User: The target is an alpha-D-phosphohexomutase alpha/beta/alpha domain-containing protein from unclassified Candidatus Saccharibacteria.

Target sequence: MSIIFSGFDIRGRIDDSLTPEYAWNVGKAFADWLPEDGTVVVVNDPVASQPIVHAVIEGLRLQGRDVLDGGQGDLEKLVQINAAAKTAGGVLVARDDLQNMETIRLFQENAIAINSDNGLIEIADLVESGNFVPAAVKGELTNAS

Starting minibinder: DLEEEYRAILEQEEARVDRLLEYYKERLKDPEKYEARVKHFEAFLKRKRRRFAAAIEAERAAQ

Predicted structure:
Amino acid sequence: MSIIFSGFDIRGRIDDSLTPEYAWNVGKAFADWLPEDGTVVVVNDPVASQPIVHAVIEGLRLQGRDVLDGGQGDLEKLVQINAAAKTAGGVLVARDDLQNMETIRLFQENAIAINSDNGLIEIADLVESGNFVPAAVKGELTNAS
Amino acid sequence: DLEEEYRAILEQEEARVDRLLEYYKERLKDPEKYEARVKHFEAFLKRKRRRFAAAIEAERAAQ
């Protein structure tokens, strides 16, 4: 099963195409893509694959983005953290047990969702390109709560 | 040569941007949405050039 870029998320089976390596590249691509300087918040639902969450965080950090680990939550928590911390971007990692799928949703400043019309295909293309130069200084990881 | 390698990567990124803008011309019917993508790519390439310049400088300082 291949990775699917739908209108507003990235999804795939964690035992197939949505690997930690792929998620790491998503983190790197997203870090490079984001127009605003600043921290990226990451929030995951309770059943999200921890290797995937960890890989996204590490990809963001490798490209110089400080990461605020929002822990377990949903979109509402991501929006609340963005409002409080003025994060430059956000990542929501969720698992759909009914379809055995993991999803990654990306948000830019003001928690505005990134879809195929405002950046998602650009990020997907960056992931596929592999054209990453690591930042000189790795981003810091902190906990929101 | 590190500098040559980074210039090659930047050229690839410029080519990617051109292809994506061509794709958007057919997909994005709203001219304001298309222009927003153009402005985003202009800023993106500017940031990439800065990143590559900083990486080259950091490498030279480490030697």

All structures and binding outcomes here are computed, not measured.

What does p.Lys33His do in the binder's second helix?

Model: Predicted binding stays about the same. Lys33 only grazes the target's Asp117, and histidine makes no lasting contact, so little seems to be at stake. The starting design remains the reference, the best design so far.

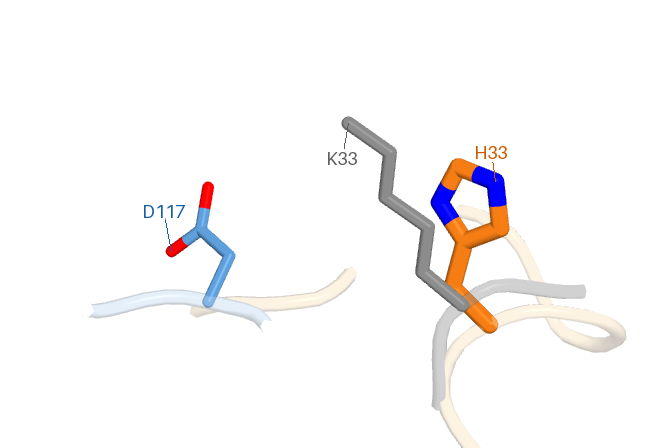
The change p.Lys33His near Asp117, with the old side chain gray, the new one orange and target residues blue. Throughout, dashed lines are the polar contacts of just the one model drawn; only those that persist from model to model count as bonds in the text.

User: And p.Arg51Glu, further along that helix?

Model: This is predicted to diminish binding sharply. Arg51 forms a salt bridge with the target's Asp32, hydrogen-bonds to the backbone of Gln63 and Val133, and rests against Ala135. Glutamate keeps none of this, and its negative charge probably sits poorly near Asp32. The change is dropped.

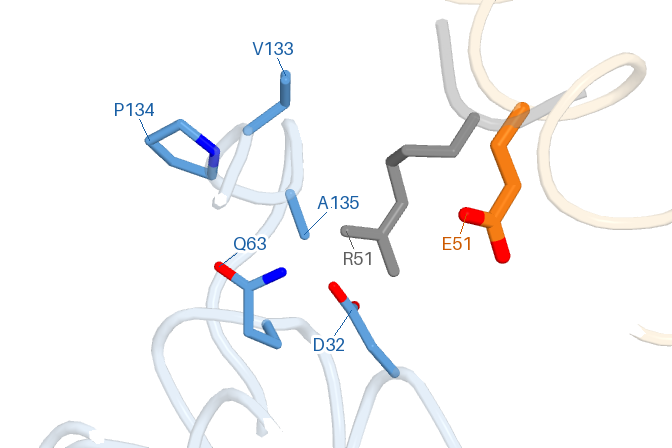
The change p.Arg51Glu, with the target's Asp32, Gln63, Val133 and Ala135.

User: What about p.Ile9Tyr in the first helix?

Model: The variant is predicted to bind better and becomes the reference. Ile9 touches the target's Asn131, whereas tyrosine lies along Asn131, Phe132 and Val133 and adds a backbone hydrogen bond with Asn131. The broad ring plausibly covers this stretch more fully.

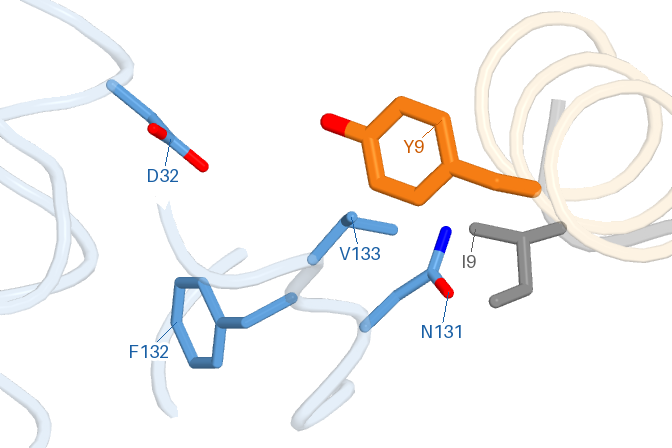
The change p.Ile9Tyr beside the target's Asn131, Phe132 and Val133.

User: With Tyr9 in place, how does p.Arg51Asn fare?

Model: It is predicted to destabilize the complex, so Arg51 stays. In this reference the arginine merely brushes the target's Gln63, and asparagine holds no stable contact. So faint a contact hardly explains the loss, though asparagine may be too short to reach the target.

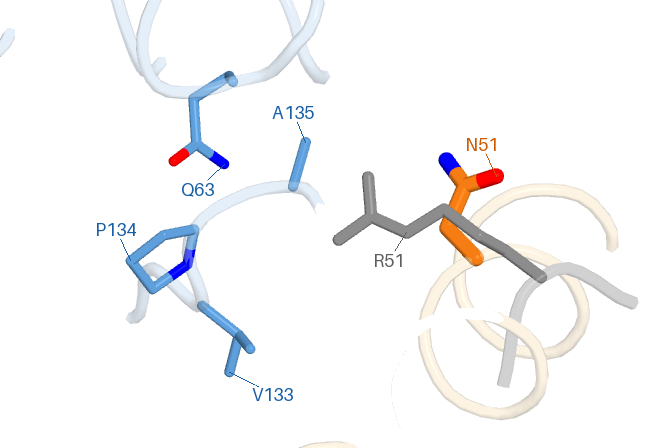
The change p.Arg51Asn near the target's Gln63, Val133 and Ala135.

User: And p.Arg51Tyr at the same position?

Model: Binding is predicted to be essentially unchanged, and the reference stands. Tyrosine trades the light touch on the target's Gln63 for packing against Ala135 and hydrogen bonds to the backbone of Pro134 and Ala136. Taken with glutamate and asparagine, this suggests that reach and hydrogen bonding matter more here than positive charge.

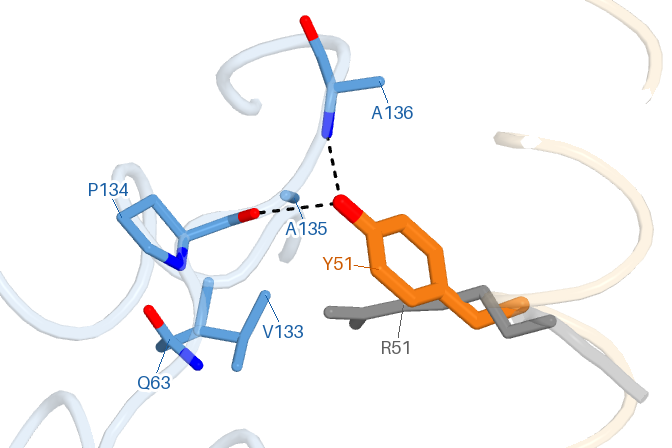
The change p.Arg51Tyr, with the target's Gln63, Pro134, Ala135 and Ala136.

User: What happens with p.Leu28Phe, in the loop between the binder's helices?

Model: No real difference in binding is predicted. Both side chains lean on the target's Asp117, and a larger hydrophobic group apparently has little more to gain from that charged residue. Leu28 is kept.

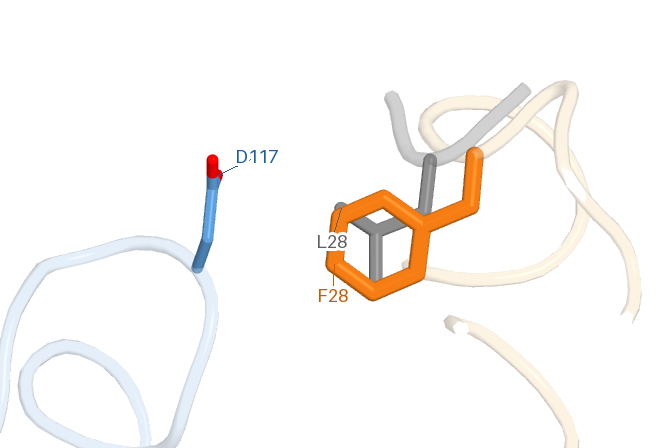
The change p.Leu28Phe next to the target's Asp117.

User: How about p.Tyr24Lys in the first helix?

Model: The variant is predicted to bind far worse and is set aside. Tyr24 packs against the target's Glu122 and hydrogen-bonds to it. Lysine also packs there and forms a salt bridge, but the binder's Glu13 loses its hydrogen bond to the target's Asn131. The rigid ring may brace the helix in a way that a flexible lysine cannot, even with a complementary charge.

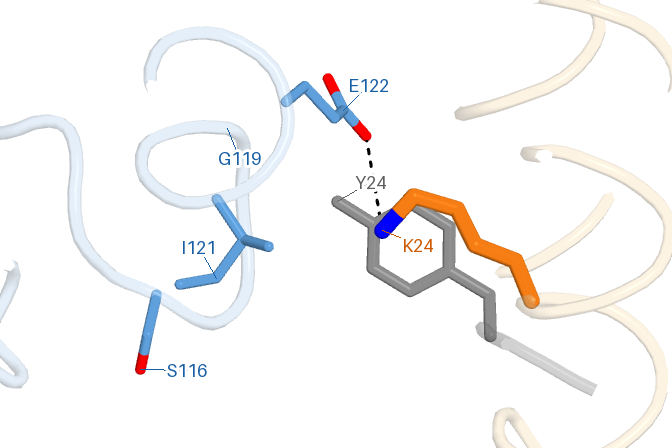
The change p.Tyr24Lys, with the target's Ile121 and Glu122.

User: What does p.Arg47Phe do in the second helix?

Model: It is predicted to destabilize the complex severely. Arg47 hydrogen-bonds to the backbone of the target's Leu34 and Pro35 and lies against Pro35. The variant has no reliably modelled binding position, so its contacts are unknown. Phenylalanine's ring cannot donate those hydrogen bonds, which is a likely cause. Arg47 stays.

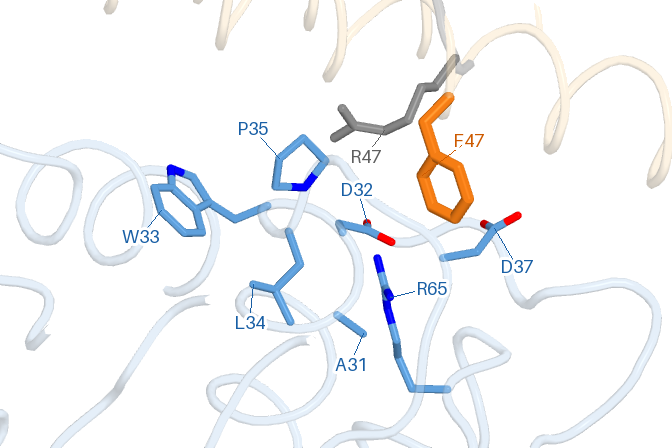
The change p.Arg47Phe near the target's Leu34, Pro35 and Asp37.

User: And its neighbor, p.Lys48Gln?

Model: Predicted binding is greatly diminished here too, and the reference is retained. Lys48 lies against the target's Asp32 and forms a salt bridge with it, while the glutamine variant cannot be placed with confidence. Glutamine is polar but neutral, so the positive charge is probably what counts.

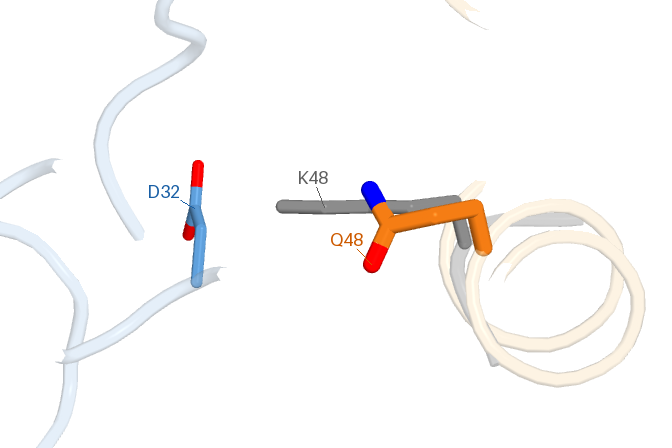
The change p.Lys48Gln by the target's Asp32, with the variant laid onto the earlier design's pose.

User: What comes of p.Glu13Arg in the first helix?

Model: The complex is predicted to be about as stable as before. Glu13 hydrogen-bonds to the target's Asn131; arginine instead pairs with Asp125 and packs against Leu126. Meanwhile the binder's Arg16 loses its contact with that leucine, so gains and losses may cancel. The change is not adopted.

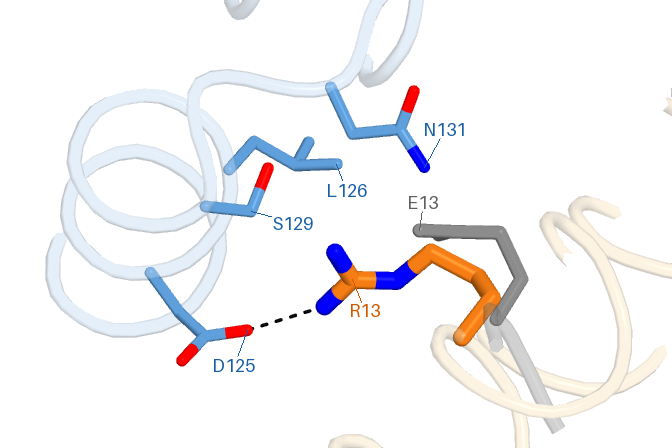
The change p.Glu13Arg, with the target's Asp125, Leu126 and Asn131.

User: And p.Arg16Val, one turn along?

Model: Much worse binding is predicted, so Arg16 stays. It forms a salt bridge with the target's Asp125, packs against Asp125 and Leu126, and hydrogen-bonds to the backbone of Glu122. No dependable pose emerges for the variant. Short, nonpolar valine presumably replaces neither the charge nor the reach.

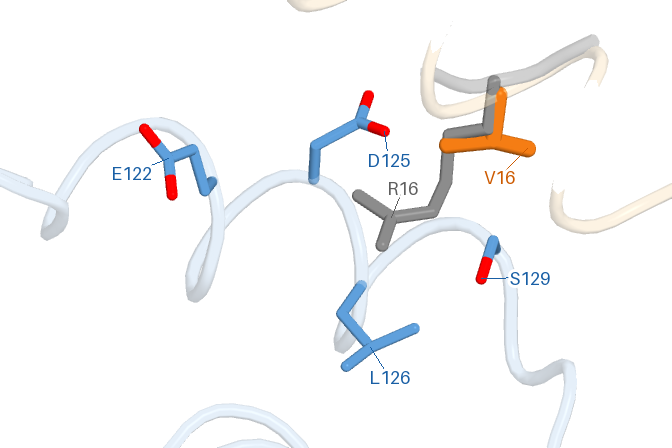
The change p.Arg16Val near the target's Glu122, Asp125 and Leu126, with the variant laid onto the earlier design's pose.

User: How does p.Phe41Met fare in the second helix?

Model: It leaves predicted binding roughly level. Methionine packs against the target's Glu122 as phenylalanine does, suggesting that a sizeable nonpolar side chain suffices without a ring. The reference keeps Phe41.

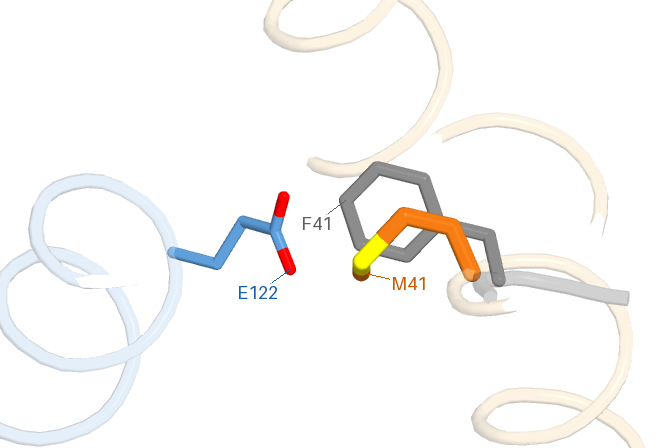
The change p.Phe41Met against the target's Glu122.

User: What about p.Phe52Asn, later in that helix?

Model: The variant is predicted to bind about as well as the reference and does not replace it. Phe52 rests on the target's Val133, and asparagine gives up that contact. It seems dispensable, perhaps because the binder's Tyr9 also covers Val133.

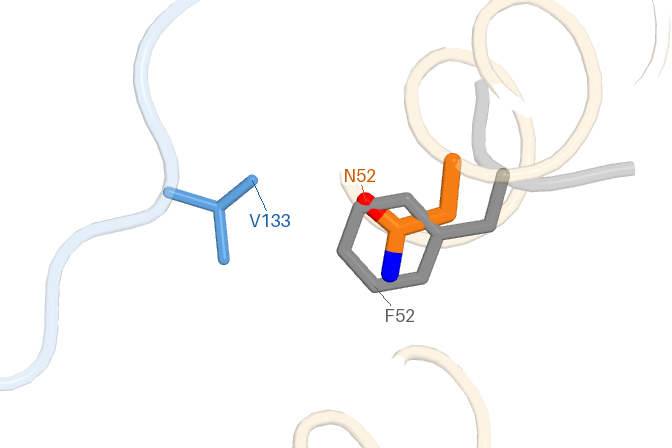
The change p.Phe52Asn near the target's Val133.

User: And p.Arg27Asn, at the end of the first helix?

Model: This is predicted to diminish binding substantially and is discarded. Arg27 forms a salt bridge with the target's Asp117, whereas the shorter, neutral asparagine finds no steady partner. The binder's Leu20 also slips off the target's Glu122, so the charge pair may help seat this helix.

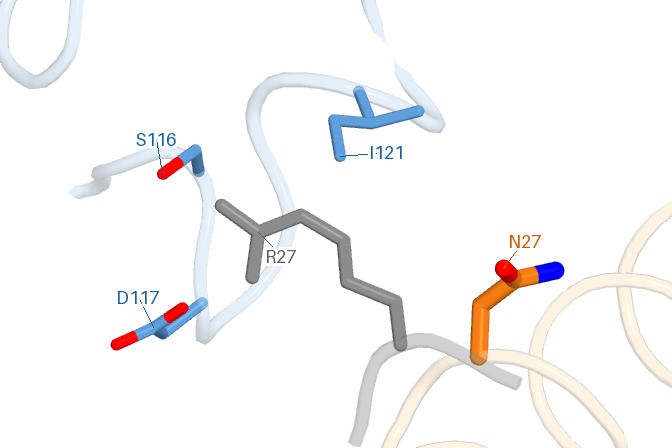
The change p.Arg27Asn, with the target's Ser116, Asp117 and Ile121.

User: What does p.Phe44Leu do in the second helix?

Model: It is predicted to boost binding, and this variant becomes the reference. Phe44 lies against the target's Asp32, while leucine packs on Trp33, a more natural partner for a hydrophobic side chain. The binder's Arg47 also shifts, losing a hydrogen bond to the target's Leu34 backbone but gaining contact with Glu36 and a salt bridge with Asp37. The smaller residue may let the helix settle more comfortably.

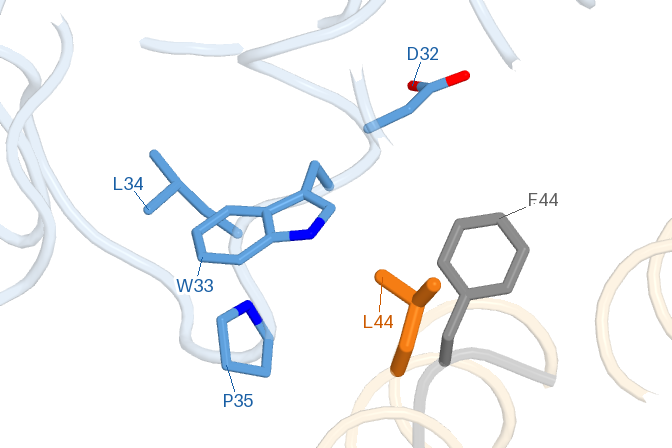
The change p.Phe44Leu, with the target's Asp32, Trp33, Leu34 and Pro35.

User: What if p.Tyr9Ile now restores the original residue there?

Model: The variant is predicted to bind much worse, so Tyr9 stays. Both residues touch the target's Asn131 and Val133, so their partners alone do not explain the gap. With isoleucine, however, the binder's Gln12, Arg16 and Arg19 lose polar bonds to the target's Asn131, Glu122 and Asp125, respectively. The ring may help position the whole first helix.

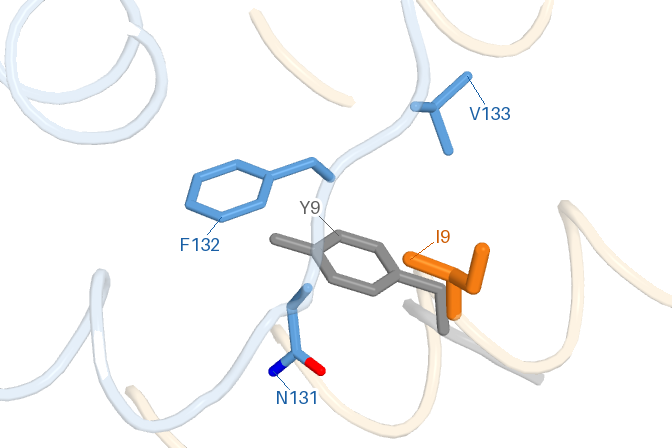
The change p.Tyr9Ile by the target's Asn131, Phe132 and Val133, with the old binder laid onto the new pose.

User: How does p.Glu13Arg fare alongside Leu44?

Model: Again, predicted binding hardly moves. Glu13 now just skims the target's Leu126, and arginine packs against it. The binder's Arg16 loses its packing on the target's Asp125 and Leu126, so the two arginines may compete for one patch. The reference is unchanged.

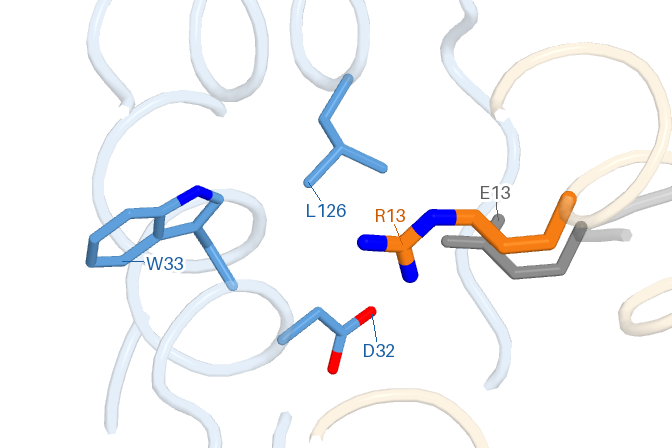
The change p.Glu13Arg, with the target's Asp32, Trp33 and Leu126.

User: And p.Phe41Tyr in the second helix?

Model: It is predicted to destabilize the complex and is not kept. Tyrosine retains the packing on the target's Glu122 and adds a hydrogen bond to it, but the binder's Arg16 loses its salt bridge with the target's Asp125 and its bond to the Glu122 backbone. Accommodating the hydroxyl may cost more than the new bond returns.

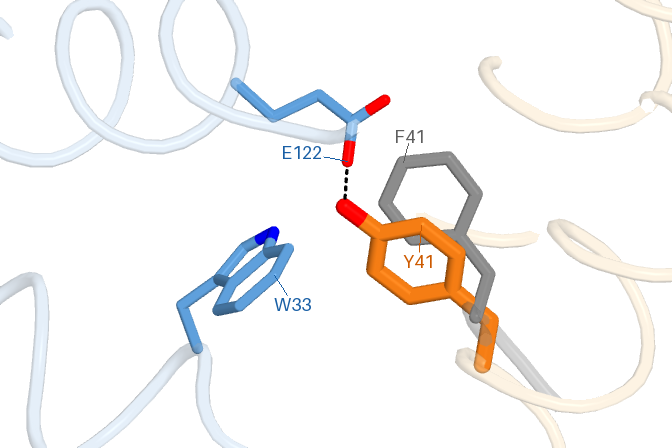
The change p.Phe41Tyr, with the target's Trp33 and Glu122.

User: Which design is best overall, and what does this target want from a binder?

Model: The best carries p.Ile9Tyr and p.Phe44Leu. It is predicted to bind far better than the starting design, with a confidently modelled interface.

Final sequence: DLEEEYRAYLEQEEARVDRLLEYYKERLKDPEKYEARVKHFEALLKRKRRRFAAAIEAERAAQ

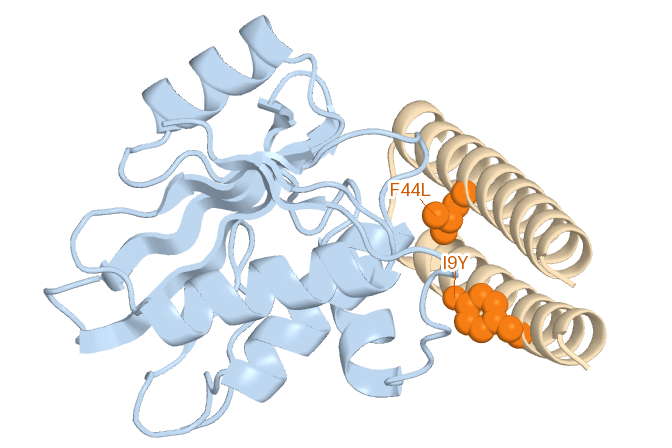
The whole final complex, with the target pale blue, the binder pale orange and the side chains that differ from the start as orange spheres.

The predictions favor long, positively charged side chains facing the target's acidic residues: binder Arg16 at Asp125, Lys48 at Asp32, and Arg47 along the loop from Leu34 to Asp37. Arg27 is also worth keeping, although its salt bridge to the target's Asp117 is absent from the final model. Binder position 51 does best with a large hydrogen-bond donor, either arginine or tyrosine.

For packing, they favor binder Tyr9 over the target's Asn131 and Val133, Leu44 against Trp33, and both Tyr24 and a nonpolar residue at 41 against Glu122. Binder positions 13, 28, 33 and 52 tolerate the changes tried.

They disfavor removing the key positive charges, putting glutamate or asparagine at 51, and shrinking Tyr9 to isoleucine. They also warn against chasing a single polar bond: binder Lys24 and Tyr41 each make one with the target's Glu122, yet both are predicted to bind worse.